# Side-chain swaps in a nanobody against a HutD family protein

The starting design is a nanobody modelled against the strands of its target, a HutD family protein from *Cohaesibacter*.

Target: MREGAQSASAWHSEELSMKLLSAAGHRCMPWKNGKGETVEIAISPEGAALSEFDWRLSMASVTEPGPFSPFPGIARVLAIVSGGGLQLILSGREVRVERHGQAIAFSGTEMVTSVPFEGPVRDLNLMVREDRYLAAIERLSGEYEQTLAVAEGITFIVALSSCHVTDENTVYRLDPLDALRLDPGDPQVRLDGSGGRYEILVARIIETSSPMAGLPETN

Starting nanobody: QLQLVESGGGLVQAGGSLRLSCTASGFSMGMGWFRQGPGKEREFVASISGFSGTTYYADSVKGRFTISRDNAKNTLYLQMNSLKSEDTAVYYCAAGRTFGGGNVKSEDAYDYWGKGTRVTVSS

Backbone model:
């Protein structure tokens, strides 16, 4: 349905289209040191600088060993998109993150060095303000249709293979590295690979309740 | 600022059962149980995703312990069956602002910790 005079109705139709974040449209930011690149899938507030964001979902291509930049006050969740994986050194501990394994969670204040293995590696990285947001990344795969519940908060589906995501009225076709954003109140969706196996990463972001933001206590 | 309060610990005979509870002051993306036995380092027991409900267990407790979560009450449970003397420990509830299944056994994946509840399994 289109509302009258309505860029807003066209926006509502295009909001459904704009929930699909095609891989070609992701903002690409090569690293200054030449050792990789970052592709920004989404950031809040839109257009925020890396020192000022509330949360950020990105993919990084890692071709050589090296450190991650620290992000004080930021919580991170990282999963492998392609390549063999990353051997991470987190404040002296070794953690291995593999292509078919689940994400790992760590503090942005950790001293992190990564060593890619089995080819060039791409990872999915979710960063959130640790005092205001909760975050998770979970890997999901299947051969048959399955339902993904959309609870409170923002959900990003990041395709690792071609798949369809269907809500009540719309079928979204995702190719590898496309993302789909679902917001609170959106209907649950069904996932399928059109008769084949599919794989996705599901990123979730939930804003926590603010502590007493200037409001008096009720007795 | 998330507060975690464990309860349900106590003395139980080997082969018996006990249910631990942990009430959280708010939602978290993942919660888990760790335990520290006498003279041992604290070790992972089980965890559960706050969103998907996916569960993870240490090999030593698989098949005997069941973790579950009631999101409406922000309460985490650990049903412990077929208890053994080596299950004697202080059990700690832990919660994380972030969650990934790949490092749930690491204490560093969790931001908040309860004070613990003691479980003693007698032979």
């Amino acid at each position: 349905m289109r509302e009258g005079a309505q860029s807003a109705s066209a926006w509502h139709s295009e909001e459904l289209s704009m929930k699909l974040l095609s891989a070609a449209g992701h903002r690409c930011m090569p690293w200054k040191n030449g050792k990789g690149e970052t592709v920004e899938i989404a950031i809040s507030p839109e257009g925020a600088a890396l020192s000022e964001f509330d949360w950020r979902l990105s993919m990084a291509s890692v071709t050589e060993p090296g450190p991650f930049s620290p992000f004080p006050g930021i919580a991170r969740v990282l999963a492998i998109v392609s390549g063999g994986g990353l051997q991470l050194i987190l404040s002296g501990r070794e953690v291995r993150v593999e292509r078919h394994g689940q994400a790992i969670a760590f503090s942005g204040t950790e001293m992190v060095t990564s060593v890619p293995f089995e080819g060039p590696v791409r990872d999915l990285n979710l960063m959130v303000r640790e005092d205001r947001y909760l975050a998770a990344i979970e890997r999901l795969s299947g051969e048959y249709e399955q339902t993904l519940a959309v609870a409170e908060g923002i959900t990003f589906i990041v395709a690792l293979s071609s798949c369809h995501v269907t809500d009540e009225n719309t079928v979204y076709r995702l190719d590898p590295l496309d993302a789909l954003r679902l917001d609170p109140g959106d209907p649950q969706v069904r996932l399928d690979g059109s008769g084949g196996r599919y794989e996705i990463l599901v990123a979730r972001i939930i804003e926590t309740s603010s502590p007493m933001a200037g409001l008096p206590e009720t007795n | 600022q998330l507060q975690l309060v464990e309860s349900g610990g106590g003395l139980v005979q080997a082969g018996g059962s006990l249910r631990l509870s942990c009430t959280a002051s708010g939602f978290s993306m993942g919660m888990g149980w760790f335990r520290q036995g006498p003279g041992k380092e604290r070790e992972f027991v089980a965890s559960i995703s706050g969103f998907s409900g996916t569960t993870y267990y240490a090999d030593s407790v698989k098949g005997r312990f069941t973790i579950s979560r009631d999101n409406a009450k922000n309460t985490l449970y650990l049903q412990m069956n077929s208890l053994k003397s080596e299950d004697t420990a202080v059990y700690y509830c832990a919660a994380g602002r972030t969650f990934g299944g790949g490092n749930v056994k690491s204490e560093d994946a969790y931001d908040y910790w309860g004070k613990g509840t003691r479980v003693t399994v007698s032979s």

Numbering runs sequentially along each chain, not by an antibody scheme, and residues are the binder's unless marked as the target's. In the long CDR3 loop, Arg97, Phe99, Gly101 and Gly102 make backbone hydrogen bonds with target Ala135, Ile137 and Ala103. Phe27 and Met29 rest on target Leu134 and Ile206, while Ser49 and Ser52 hydrogen-bond to target Glu138.

Each mutant is compared with its parent, the best design so far. All structures and outcomes here are computed predictions, untested by experiment.

## Met29 to Ile, Gly102 to Ser

Q: Met29 lies against target Leu134, Ala135, Ala136 and Ile206, and Gly102 pairs backbones with target Ala103. What do isoleucine and serine do here?

A: The mutant underperforms badly in silico. Ser102 adds a hydrogen bond to target Ala103, but Ile29 misses target Ile206. Methionine's longer reach may matter, though neither swap is tested alone.

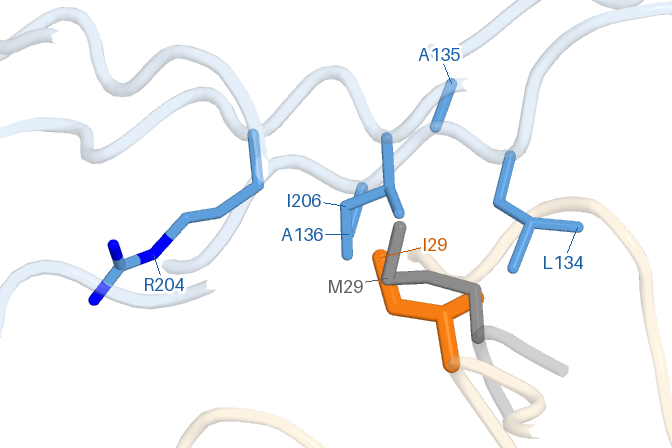
Met29 to Ile beside target Leu134 and Ile206, with the old side chain gray, the new one orange and target residues blue. Only one of the repeated predictions is pictured each time, with dashes for its possible hydrogen bonds; only those that persist from model to model count as bonds in the text.

## Arg97 to Asn, Gly100 to Leu

Q: Arg97 hydrogen-bonds to the backbone of target Glu130 and Ala135, while Gly100 grazes target Val77, Ile137 and Ala103 through Ala105. How do asparagine and leucine compare?

A: They are expected to reduce affinity sharply, and the nanobody cannot be placed reliably. Asparagine may be too short to replace arginine, or leucine too bulky to replace glycine.

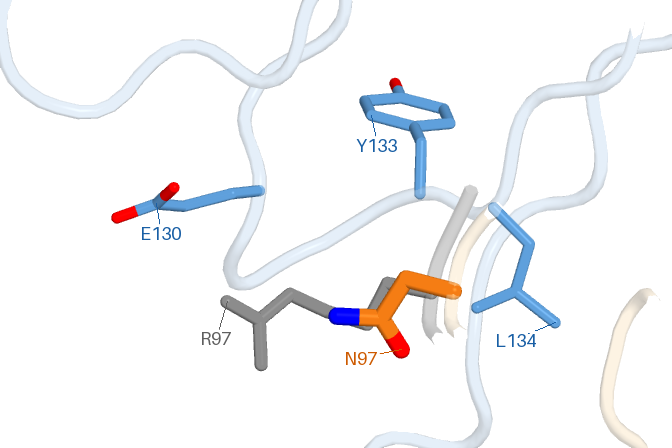
Arg97 to Asn near target Glu130, Tyr133 and Leu134.

## Gly100 to Ser, Ala109 to Asp

Q: Gly100 skims the target around Ala103, and Ala109 has no lasting contact. What follows from serine and aspartate?

A: The predicted effect is strongly negative. Ser100 hydrogen-bonds to target Ala103 and Ala105, and Asp109 brushes the latter. However, Phe99 loses its backbone bond to target Ile137, suggesting that serine nudges the loop out of line.

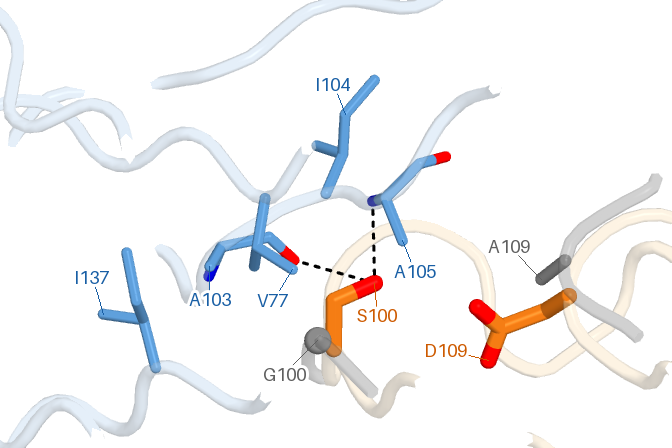
Gly100 to Ser and Ala109 to Asp, with target Ala103, Ala105 and Ile137.

## Tyr56 to Gln, Asn103 to Phe

Q: Tyr56 just reaches target Gln102, while Asn103 touches target Ile104 and hydrogen-bonds to the backbone of target Ala105. How do glutamine and phenylalanine fare?

A: This mutant is predicted to bind much more weakly. Gln56 makes no stable contact, and Phe103 leans on target Arg93 and Val95. Its ring cannot supply asparagine's hydrogen bond, a plausible cost.

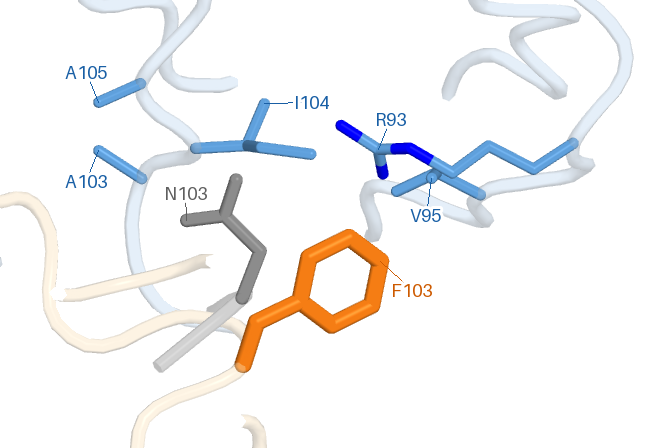
Asn103 to Phe among target Arg93, Val95 and Ala105.

## Ser49 to Asn, Ser106 to Pro

Q: Ser49 hydrogen-bonds to target Glu138, and Ser106 brushes target Arg93. What happens with asparagine and proline?

A: A large drop in affinity is expected, and no dependable binding arrangement emerges. Asparagine may fit the glutamate poorly, or proline may bend CDR3.

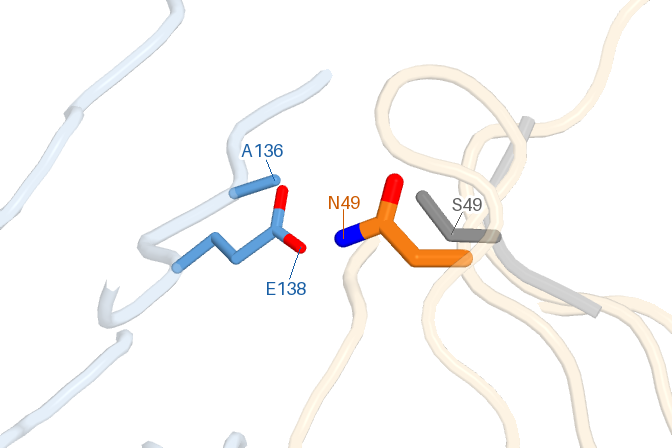
Ser49 to Asn near target Ala136 and Glu138.

## Gly102 to Leu, Ser106 to Glu

Q: Gly102 holds target Ala103 through its backbone, and Ser106 lightly touches target Arg93. What do leucine and glutamate change?

A: The mutant outperforms in silico and becomes the parent. Leu102 keeps the backbone bond and settles against target Val95, Val97 and Ile104, while Glu106 has no steady partner. Covering that hydrophobic patch probably helps, although the swaps are not separated.

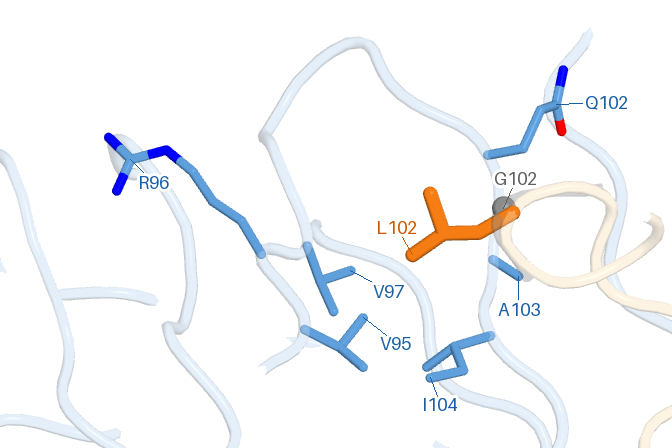
Gly102 to Leu beside target Val95, Val97 and Ile104.

## Met29 to Arg, Phe51 to Lys

Q: Met29 and Phe51 both now touch target Arg204 and Ile206. How do arginine and lysine behave there?

A: Predicted binding is far weaker, with no trustworthy placement. Positive charges probably suit neither the nonpolar surface nor the neighbouring target arginine.

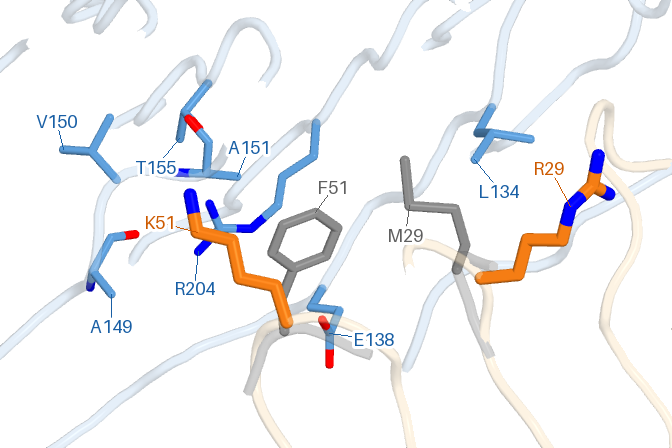
Met29 to Arg and Phe51 to Lys, overlaid on the parent's pose near target Leu134, Ala151 and Arg204.

## Phe99 to Val, Asn103 to Tyr

Q: Phe99 pairs backbones with target Ala135 and Ile137 and touches target Glu138, while Asn103 bonds to target Ala105. What of valine and tyrosine?

A: The mutant underperforms by a wide margin in silico, leaving its position uncertain. Losing either the phenyl ring or the amide might loosen CDR3.

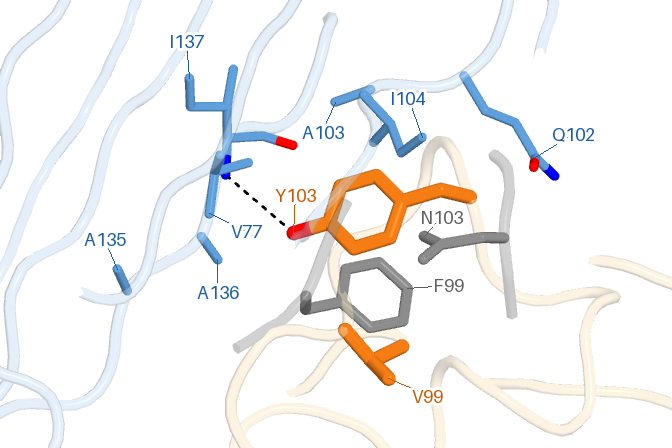
Phe99 to Val and Asn103 to Tyr, with target Ile104, Ala135 and Ile137.

## Gly100 to Ser, Asn103 to Leu

Q: Gly100 now bonds to the target backbone at Ala103, as Asn103 does at target Ala105. How do serine and leucine compare?

A: They are expected to reduce affinity greatly. Ser100 bonds to both target alanines, while Leu103 only rests on target Ile104. Phe99 again loses target Ile137, hinting at a displaced loop, and the salt bridge from Asp108 to target Arg93 disappears.

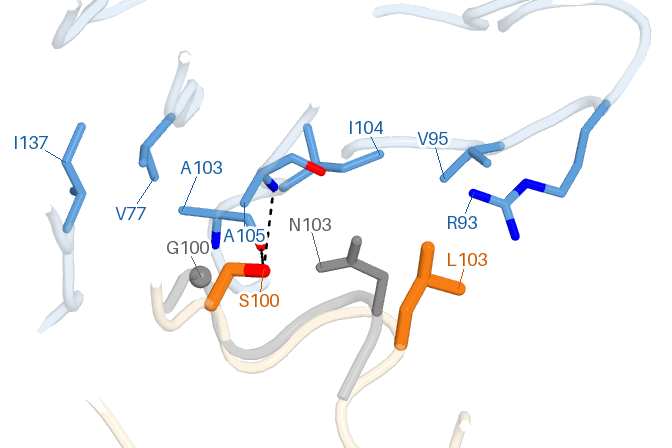
Gly100 to Ser and Asn103 to Leu around target Ala103, Ile104 and Ala105.

## Arg97 to Ala, Phe99 to Val

Q: Arg97 hydrogen-bonds to target Glu130 and Tyr133, and both it and Phe99 pair backbones with target Ala135. What results from alanine and valine?

A: The predicted effect is severely negative, and no convincing complex forms. Backbone pairing may depend on these large side chains positioning the loop.

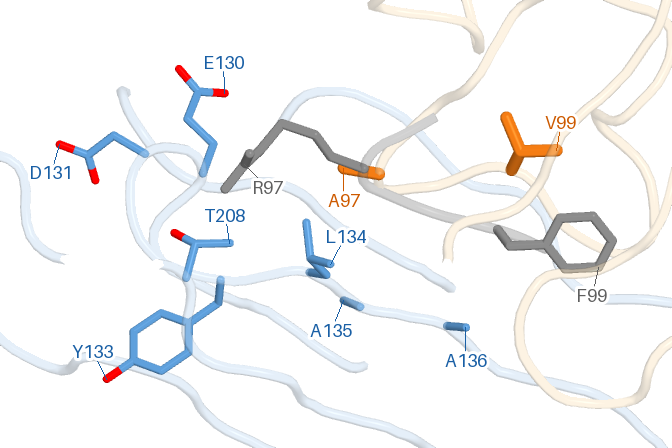
Arg97 to Ala and Phe99 to Val, overlaid on the parent's pose near target Glu130, Tyr133 and Ala135.

## Ser49 to Arg, Phe51 to Pro

Q: Ser49 bonds to target Glu138, and Phe51 sits against target Ala151, Arg204 and Ile206. What do arginine and proline bring?

A: Much weaker binding is predicted, without a reliable pose. Arginine may be too long despite its complementary charge, and proline removes the aromatic ring while constraining the backbone.

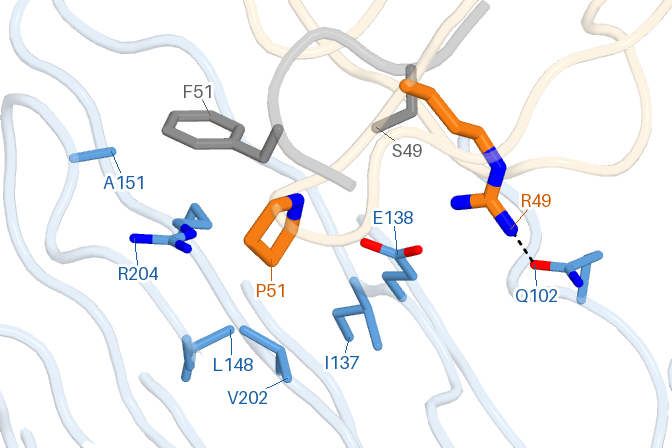
Ser49 to Arg and Phe51 to Pro near target Glu138, Ala151 and Arg204.

## Met29 to Trp, Phe51 to Gln

Q: Met29 covers target Leu134 through Ala136 and shares target Arg204 and Ile206 with Phe51. How do tryptophan and glutamine fare?

A: The mutant underperforms in silico. Trp29 keeps methionine's partners, and Gln51 hydrogen-bonds to target Glu138 and Arg204 but leaves target Ala151 and Ile206. Polar bonds, competing with water, may not repay the lost aromatic packing.

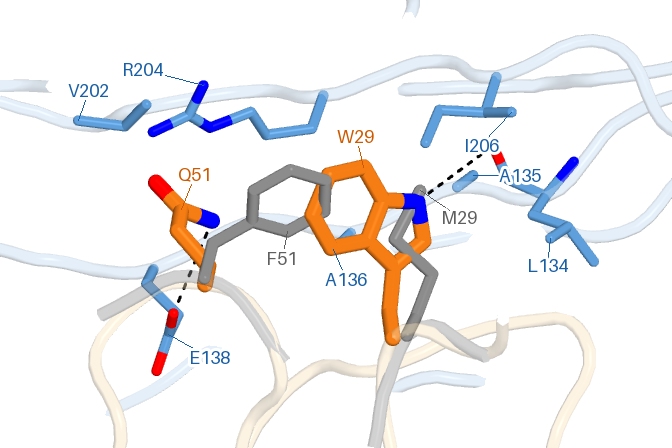
Met29 to Trp and Phe51 to Gln, with target Glu138, Arg204 and Ile206.

## Ser49 to Thr, Thr54 to Leu

Q: Ser49 hydrogen-bonds to target Glu138, which Thr54 only grazes. What happens with threonine and leucine?

A: Predicted affinity is about unchanged, so the parent stays. Thr49 retains the bond, suggesting that a small hydroxyl side chain suffices. Leu54 reaches target Leu140 without evident net benefit.

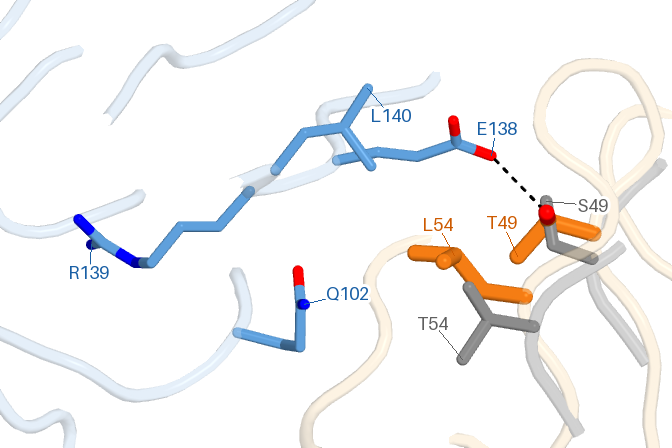
Ser49 to Thr and Thr54 to Leu beside target Glu138 and Leu140.

## Gly100 to Ala, Asp108 to Ile

Q: Gly100 pairs backbones with target Ala103, and Asp108 forms a salt bridge with target Arg93. What do alanine and isoleucine change?

A: The predicted effect is roughly neutral, and neither swap is kept. Ala100 nestles against target Ala103 through Ala105, and Gly101 takes over the backbone bond. Ile108 has no stable contact, so the bridge seems dispensable, unless alanine offsets its loss.

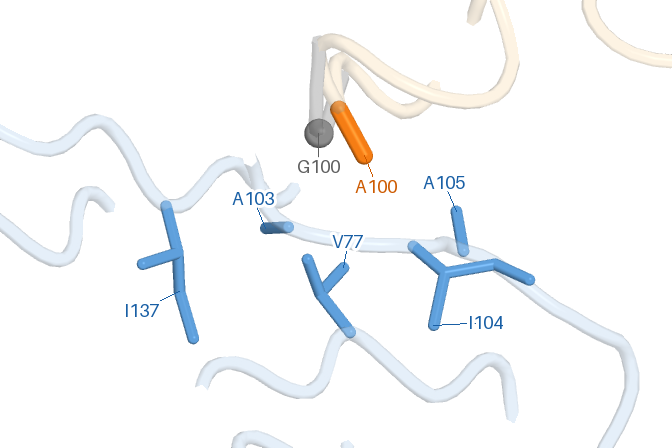
Gly100 to Ala near target Ala103, Ile104 and Ala105.

## Gly96 to Ala, Thr98 to Ile

Q: Gly96 has no regular target partner, and Thr98 rests on target Val77. What follows from alanine and isoleucine?

A: These swaps are expected to enhance affinity, and both are kept. Ile98 fits against target Ala75, Ala105, Leu134 and Ala135, a nonpolar spot that probably prefers it to threonine. Ala96 still lacks a partner but might steady the loop. Elsewhere, Phe51 shifts onto target Leu148, and its backbone bonds to target Glu138.

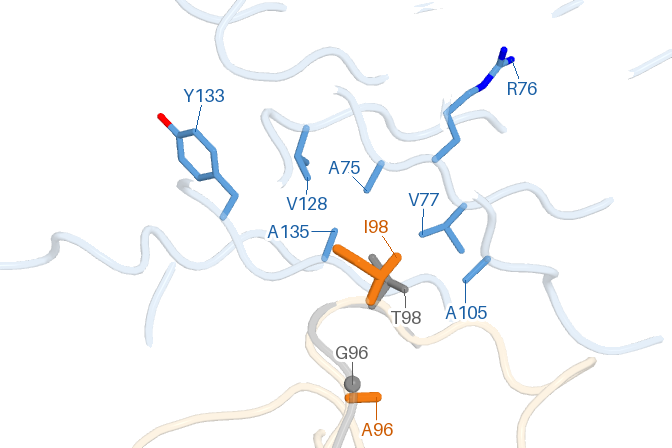
Gly96 to Ala and Thr98 to Ile, with target Ala75, Val77 and Ala135.

## What this target wants

The best design carries Gly96 to Ala, Thr98 to Ile, Gly102 to Leu and Ser106 to Glu. It far outperforms the start in silico, with a confidently modelled interface.

Final nanobody: QLQLVESGGGLVQAGGSLRLSCTASGFSMGMGWFRQGPGKEREFVASISGFSGTTYYADSVKGRFTISRDNAKNTLYLQMNSLKSEDTAVYYCAAARIFGGLNVKEEDAYDYWGKGTRVTVSS

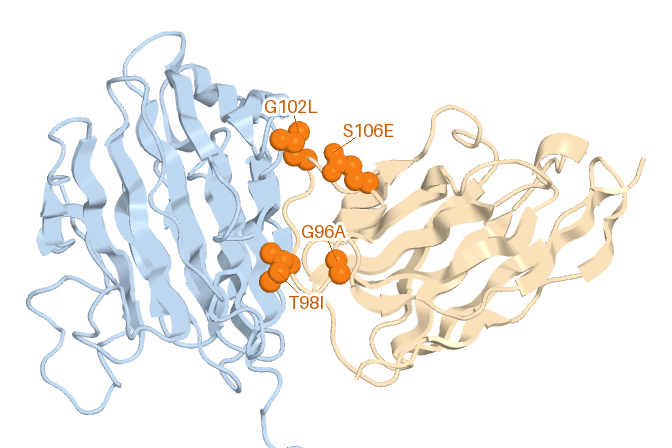
The whole final complex, with the target pale blue, the binder pale orange and changed side chains as orange spheres.

The predictions favor a CDR3 whose backbone pairs with target Ala103, Ala135 and Ile137, with aliphatic side chains at binder positions 98 and 102 covering the adjacent hydrophobic patches. They favor keeping long Arg97, aromatic Phe99 and hydrogen-bonding Asn103, with glycine or alanine at 100. Outside that loop, they prefer nonpolar Met29 and Phe51, and small hydroxyl side chains facing target Glu138.

Because every mutant combines swaps, single-position lessons remain inferences. The predictions argue against positive charges at 29 and 51, serine or leucine at 100, shorter side chains at 97 or 99, bulky replacements for Asn103, and proline at 51 or 106.